User: How can a nanobody grip a mostly helical site where exposed aromatic and aliphatic side chains lie among charged ones? The target is a Cyanophyceae protein similar to Q55878.

Target sequence: MQTKPLESNTTNLIKLRSSQPESLKAMIQTDLNNRLRDLESGLQKTQARLKQFETQYQWSTEQFVDLFTNDQLQHSEDFDEWLGESWMLDKIQQKIAIIKEIEFVD

Starting nanobody: QVQLVESGGGMVQPGGSLRLSCAASGFTSEEILMSWVRRAPGKGPEWVSTIIGRDGSISYADSVKGRFTISRDNAKNTLYLQMNSLKPEDTALYYCTALVIYEEGGGFHNRRYWGQGTQVTVSS

Folding the sequences together gives this model.
């Protein structure tokens, strides 16, 4: 038995079919809010860790990344961790933005 | 699951060349920092070279600049170290390591993974 794929020519829109659409919507909204709460908690922890590095080394994270990527730093486990934290910040911010822009449309 | 498997080590005379490989699996290619680290007899670890997955930026220890070249084949998810003009002091166990970003639940974590190492011996 062959099923048709979802309509792929509608960018930025996802269609869901349910016999109980309002119940499904409520479930999705609750899960998205829970995920947003977890992401915002992770954001705070990542920002605090970045501030700790910035205070310890007296560089902004932007300055640090420039030095690191231009091979101007001697290796340190702190620097590997600092770079990783800057990547986590970027990822968390991207996911938060995706969730916050969601609109349930008719 | 992340795995790193090194190969290409061996014995070589001073002035010779070797190419090390590190086959990697279990993570995406952009959110990593991959490095070669060596441990010579009686010494602690020395970070030889690093490549940044996001933009391909590269660093080298001063002791190997101009002689070693790190590279990465993203399609094969494989890290390389071309070692030229080898010296007896390059004798060491060479490890591949990766710092990987993991998403777990609603948060993100850094985790470092290590291979088992491949021996390079440079002797006359």
């Amino acid at each position: 038995m062959q099923t048709k794929p979802l309509e792929s020519n509608t960018t930025n829109l996802i269609k869901l079919r349910s016999s109980q659409p309002e119940s499904l919507k409520a479930m999705i909204q609750t899960d998205l809010n829970n995920r947003l709460r977890d992401l915002e908690s992770g954001l705070q922890k990542t920002q605090a860790r970045l501030k700790q590095f910035e205070t310890q080394y007296q560089w902004s994270t932007e300055q640090f990344v420039d030095l690191f990527t231009n091979d101007q730093l001697q290796h340190s486990e702190d620097f590997d961790e600092w770079l990783g934290e800057s990547w986590m910040l970027d990822k968390i911010q991207q996911k938060i933005a995706i969730i916050k822009e969601i609109e349930f449309v008719d | 699951q992340v795995q790193l498997v090194e190969s290409g080590g061996g014995m070589v005379q001073p002035g010779g060349s070797l190419r090390l490989s590190c086959a990697a699996s279990g993570f995406t290619s952009e959110e990593i920092l991959m490095s070669w680290v060596r441990r010579a007899p009686g010494k602690g670890p020395e970070w030889v070279s690093t490549i940044i997955g996001r933009d391909g930026s590269i660093s080298y220890a001063d002791s190997v600049k101009g002689r070693f070249t790190i590279s990465r084949d993203n399609a094969k998810n494989t890290l390389y170290l071309q070692m030229n003009s080898l010296k007896p002091e390059d004798t060491a166990l060479y490890y591949c390591t990766a710092l990987v970003i993991y998403e777990e639940g609603g948060g993100f974590h850094n985790r470092r993974y290590w291979g088992q190492g491949t021996q390079v011996t440079v002797s006359s």

Advisor: It has to cover the greasy surface while leaving nearby charges either water or a partner. Here target F68, L83, W87 and M88 sit among acids such as D71 and D80 and bases such as K91. Every structure and outcome that follows is a computed prediction, and none comes from an experiment. Numbering runs sequentially along each chain, without an antibody scheme.

User: The first candidate is D55→P + G106→E. Binder D55, in CDR2, grazes target T69, and G106, in CDR3, grazes target D38 and L39. How does it fare?

Advisor: The calculation rates it about level with the start, which remains the incumbent. P55 rests on target V65 and T69, and E106 forms a salt bridge with target R35, but binder L33 leaves target F68. The gains and losses may cancel.

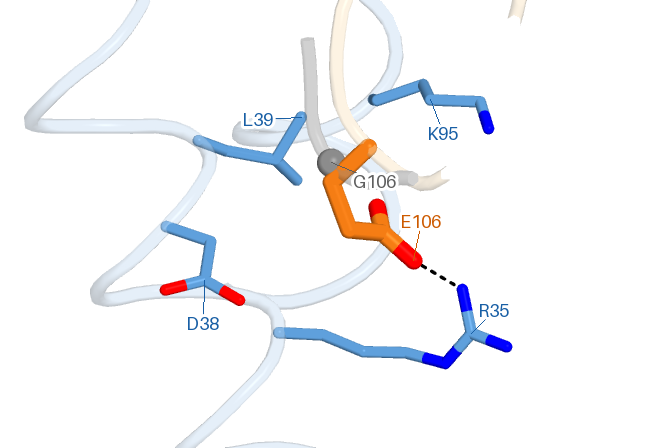
G106→E near target R35, D38, L39 and K95, with the old side chain gray, the new one orange and target residues blue. Dashes in these pictures mark polar contacts in a single prediction; the text counts only contacts that most of the models share.

User: What about I58→K + G106→K? Binder I58, in CDR2, only brushes target D71, as G106 does target D38 and L39.

Advisor: This pair is favored by the calculation and becomes the incumbent. K106 lies against target D38, while K58 still only brushes target D71. Positive charge near these acids plausibly helps, though this candidate cannot separate the swaps.

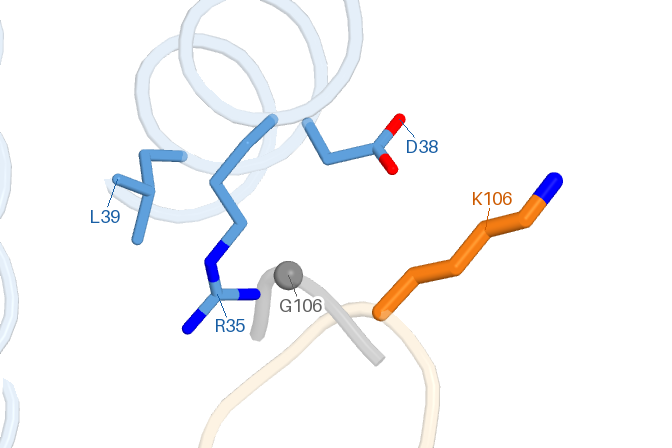
G106→K beside target R35, D38 and L39.

User: Next is E31→V in CDR1, where the glutamate lies against target K91.

Advisor: The calculation favors it, so V31 is carried forward. The valine hardly reaches target W87, but its neighbors engage: binder E30 meets target W87 and pairs with target K91, and binder I32 reaches target L83, although binder L33 leaves target W87. The benefit seems indirect, perhaps from a resettled loop.

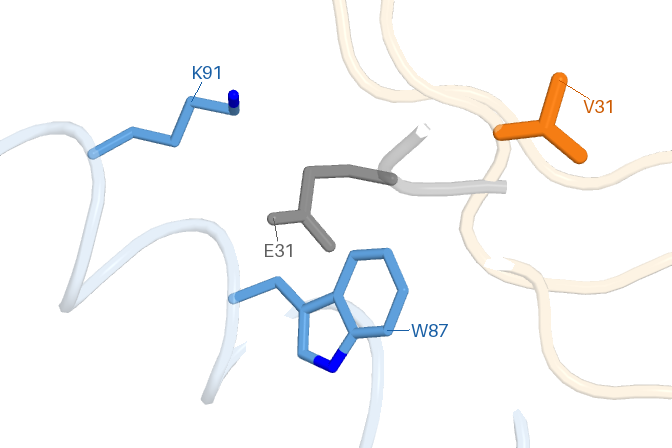
E31→V with target W87 and K91.

User: And R54→Y + R112→N? In CDR2, R54 lies on target W87 and bridges to target D90, close to the like charge of target K91. In CDR3, R112 pairs with target D80.

Advisor: It is strongly disfavored. Y54 stays on target W87, but N112 finds no lasting partner, and binder I101 leaves target K91. Losing both salt bridges is the likely cost.

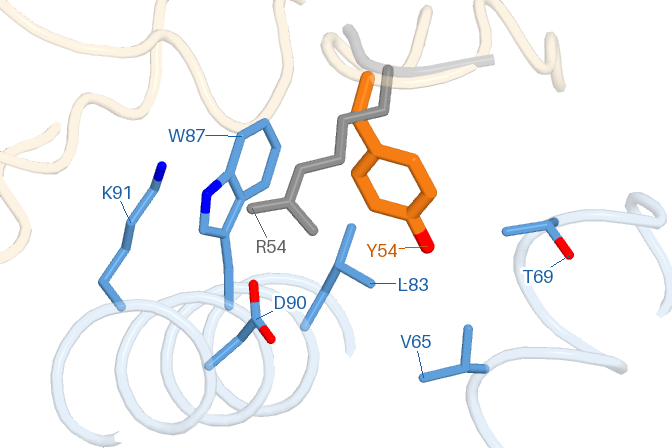
R54→Y amid target V65, T69, L83, W87, D90 and K91.

User: How does R54→W + S59→H compare? It replaces the same arginine, along with a CDR2 serine resting on target D71.

Advisor: The calculation disfavors it heavily. W54 covers target L83 and W87, while H59 touches target F68 and hydrogen-bonds to target D71. However, the bridge to target D90 disappears, and binder I32, L33 and I52 each lose some packing, suggesting that the bulky rings displace their neighbors.

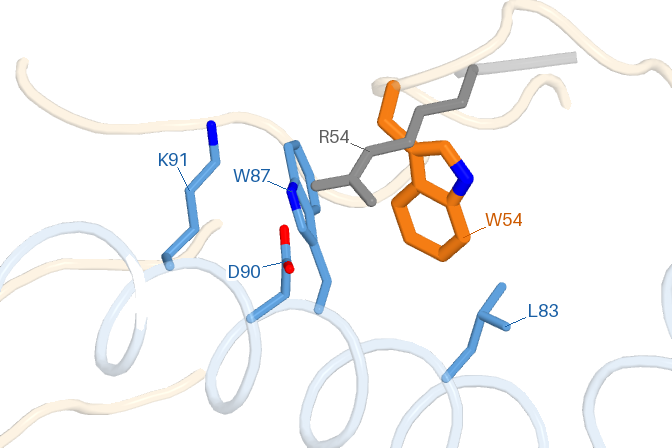
R54→W with target L83, W87, D90 and K91.

User: What happens with K106→G, removing the lysine that lies against target D38?

Advisor: The calculation is indifferent, and K106 stays. Glycine only skims target D38 and L39, so the lysine's contact appears dispensable. By inference, I58→K may account for the earlier gain, though its faint contact does not explain how.

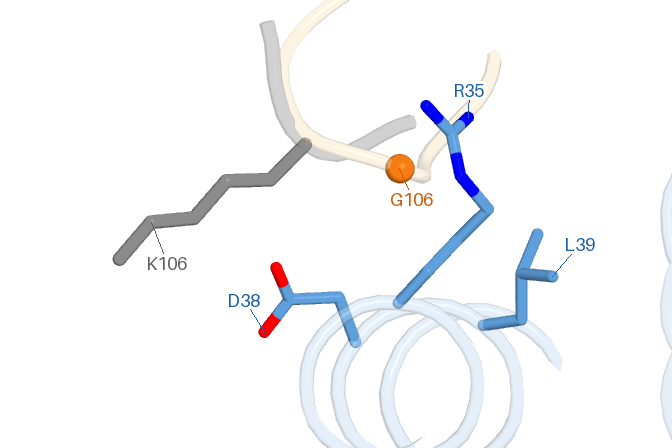
K106→G near target R35, D38 and L39.

User: Consider R54→Y + R112→Y, replacing the arginines that bridge to target D90 and D80, respectively.

Advisor: This candidate is disfavored by a wide margin. Y54 remains on target W87, and Y112 touches and hydrogen-bonds to target D80. Binder I101 and F108 leave target K91, and binder Y60 loses its backbone hydrogen bond to target D71. Neutral tyrosines probably cannot stand in for the charge pairs.

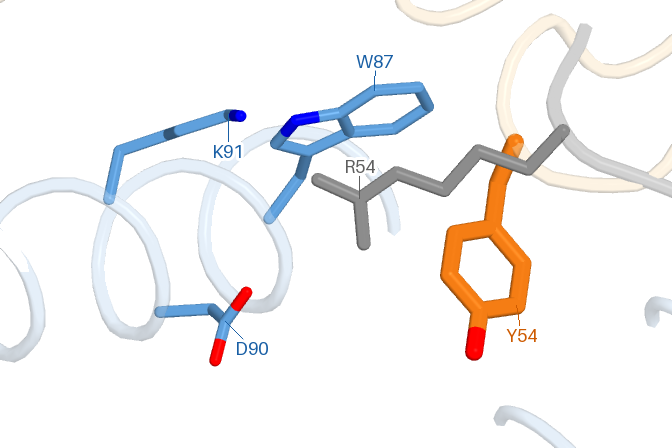
R54→Y beside target W87, D90 and K91.

User: What of E30→R + S59→N? E30, in CDR1, touches target W87 and pairs with target K91, while S59 sits against target D71.

Advisor: It is neither favored nor disfavored, so the incumbent stands. R30 has no stable contact, while N59 keeps target D71 and hydrogen-bonds to the backbone of target F68. Either the E30 bridge matters little or the new bond offsets its loss.

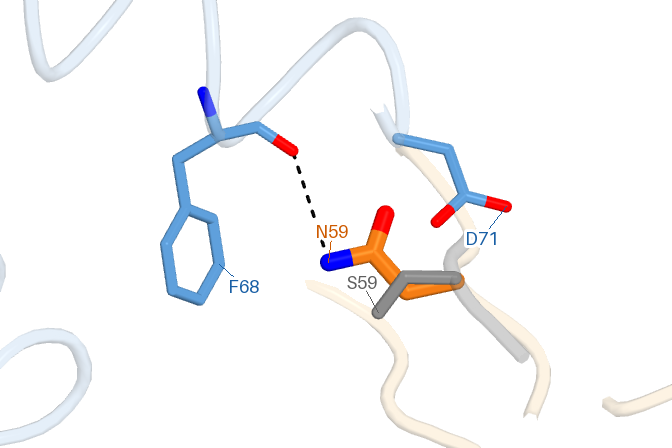
S59→N with target F68 and D71.

User: And S57→F? This CDR2 serine nestles against target T69 and hydrogen-bonds to its backbone.

Advisor: The swap is disfavored by the calculation. F57 spreads over target T69, N70 and D71 but cannot make that bond, and binder L33 and I52 lose target F68 and T69, respectively. A large nonpolar ring seems poorly suited to this polar patch.

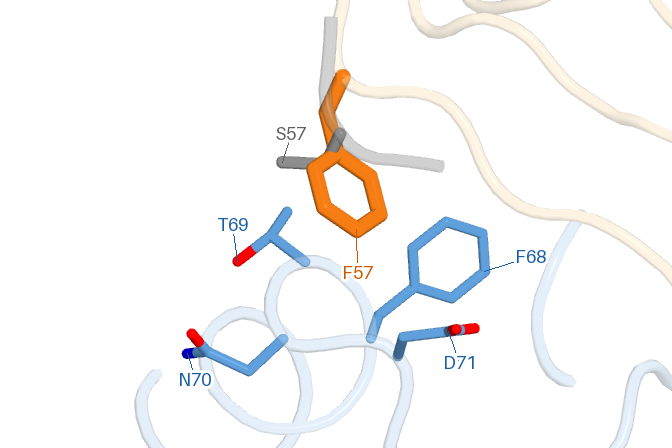
S57→F against target F68, T69, N70 and D71.

User: Next comes L33→F + S59→Q. L33, in CDR1, contacts target F68 and D80, and S59 contacts target D71.

Advisor: The calculation disfavors the pair. F33 keeps only target D80, while Q59 touches target F68 and D71 and bonds to the former's backbone. Binder S57 loses its hydrogen bond and binder L99 leaves target D80. Crowding is plausible, but neither swap can be singled out.

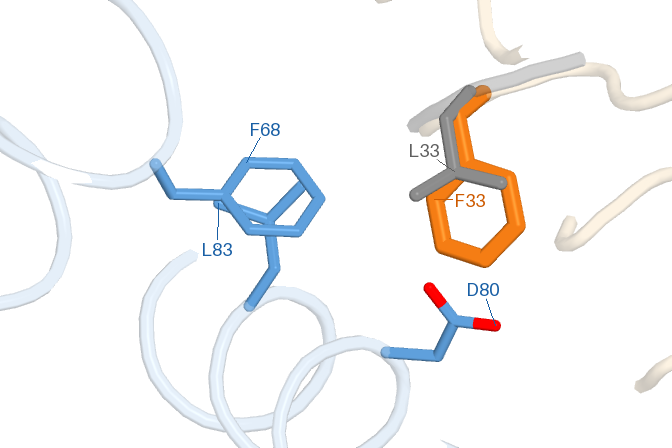
L33→F near target F68, D80 and L83.

User: What about L33→K alone, at that same spot between target F68 and D80?

Advisor: It is sharply disfavored. K33 gains a salt bridge to target D80 but gives up target F68. Binder I52 also loses target T69 and L83, and binder I32 loses target G84. Drawing a charge out of water beside this hydrophobic cluster probably costs more than the bridge repays.

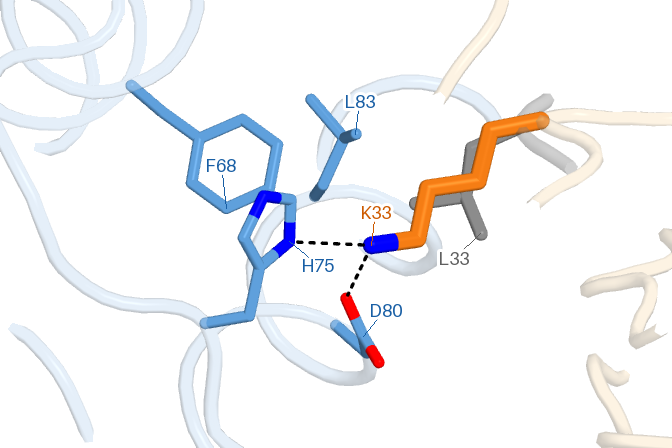
L33→K among target F68, H75, D80 and L83.

User: How about R54→F + S57→E? R54 engages target W87 and D90, and S57 bonds to the backbone of target T69.

Advisor: The calculation strongly disfavors it. F54 retains target W87 without the salt bridge, E57 scarcely reaches target T69, and binder Y60 loses its bond to target D71. CDR2 likely suffers from shedding these polar anchors together.

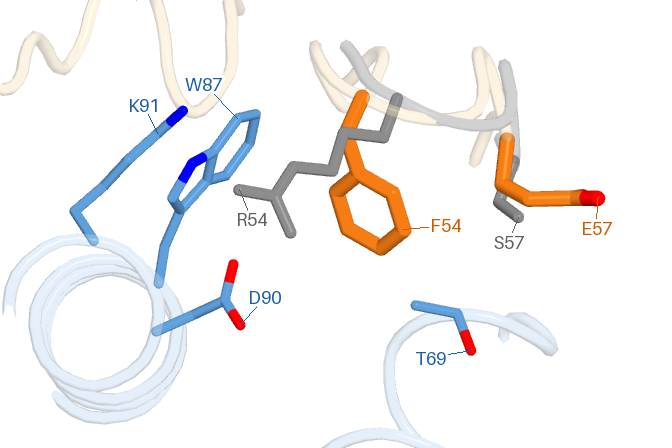
R54→F + S57→E with target T69, W87, D90 and K91.

User: And V31→F, where the valine only skims target W87?

Advisor: No preference emerges, so V31 remains. The ring also makes only glancing contact with target W87. Elsewhere, binder N110 bonds to the backbone of target G84, while binder L99 leaves target D80. Position 31 seems too peripheral for added bulk to matter.

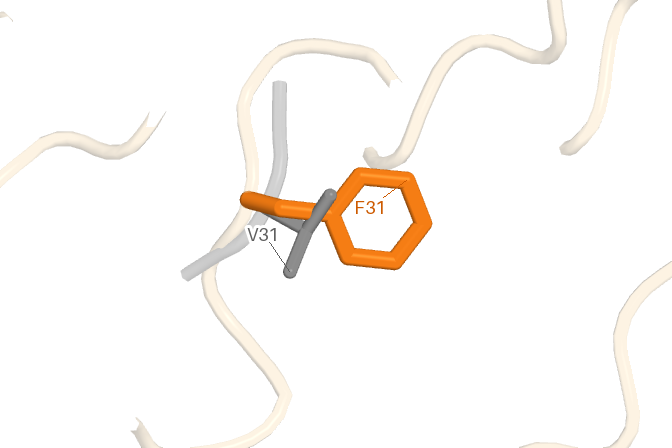
V31→F, with no target residue near enough to draw.

User: What does R54→F + L99→N do? R54 engages target W87 and D90, and L99, in CDR3, leans on target D80.

Advisor: It comes out disfavored. F54 keeps target W87 but not D90, and N99 hardly meets target D80. A new bond from binder N110 to the backbone of target E81 apparently fails to make up for the lost bridge and packing.

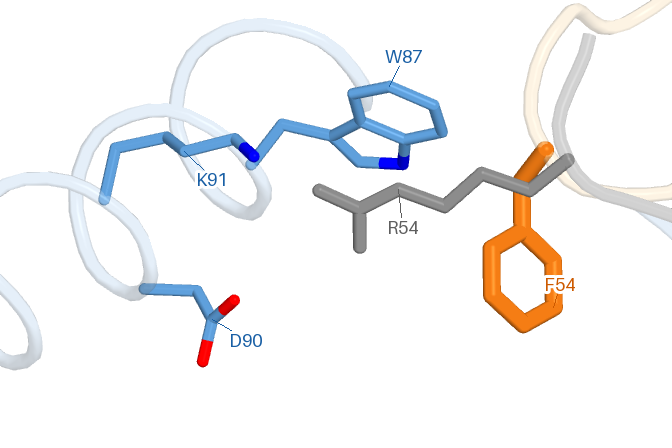
R54→F beside target W87, D90 and K91.

User: Consider I32→V + L99→F. I32, in CDR1, covers target L83, G84 and W87, and L99 leans on target D80.

Advisor: The calculation favors this candidate, making it the incumbent. V32 keeps the same partners, F99 spans target D80 and E81, and binder I101 reaches target G84, though binder N110 leaves that residue and binder S57 loses its hydrogen bond. Trimming one side chain while enlarging another may fit the helix better, but the credit cannot be divided.

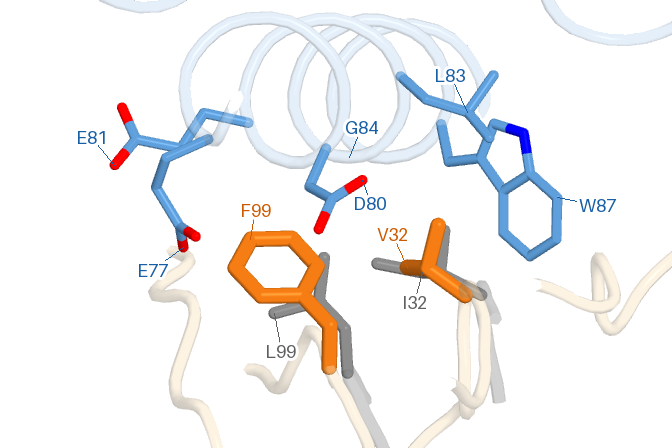
I32→V + L99→F along target E77, D80, E81, L83, G84 and W87.

User: And F99→R, replacing that ring on target D80 and E81?

Advisor: The result is roughly a tie, and F99 stays. R99 keeps both contacts and bridges to target E77, while binder N110 gains hydrogen bonds. However, binder L33 loses target F68, and binder I52 loses target T69 and L83, so the polar gains may be offset by poorer packing.

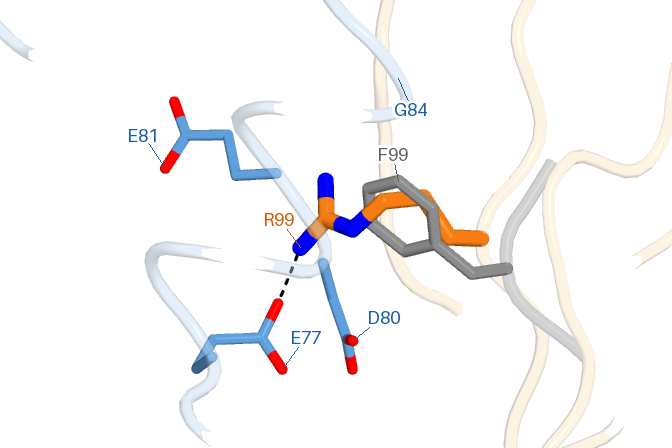
F99→R with target E77, D80, E81 and G84.

User: Which design is best overall?

Advisor: The one carrying E31→V + I32→V + I58→K + L99→F + G106→K. The calculation strongly favors it over the start and predicts its interface confidently.

Its sequence: QVQLVESGGGMVQPGGSLRLSCAASGFTSEVVLMSWVRRAPGKGPEWVSTIIGRDGSKSYADSVKGRFTISRDNAKNTLYLQMNSLKPEDTALYYCTAFVIYEEGKGFHNRRYWGQGTQVTVSS

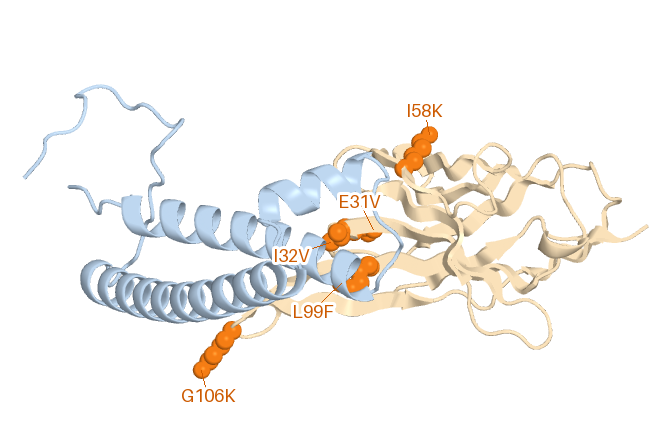
The whole final complex, with the target pale blue, the binder pale orange and side chains that differ from the start as orange spheres.

User: What does this target want from a binder?

Advisor: The predictions favor a hydrophobic center ringed by complementary charges. Binder V32, L33 and I52 cover the patch formed by target F68, L83 and W87, while binder I101 and F108 cover the region around target M88 and K91. At the rim, binder R112 pairs with target E77 and D80, binder K65 with target D71, and binder E103 with target R35 and K95.

On the binder, the predictions favor leucine at 33, a small polar serine at 57, and arginines at 54 and 112. The case for those arginines rests on paired swaps, and in the final model R54 lies on target W87 without its bridge to target D90. Binder position 31 does better with valine than glutamate and also accepts phenylalanine. Alongside V32, position 99 takes phenylalanine or arginine, both able to reach target E81. Lysine at 58 may help, whereas 106 is permissive.

The changes to avoid in the binder are a charge at 33, a bulky ring at 57, and combinations that trade R54 for an aromatic residue. A new salt bridge or extra contact brings no reliable predicted gain when the neighboring hydrophobic packing loosens.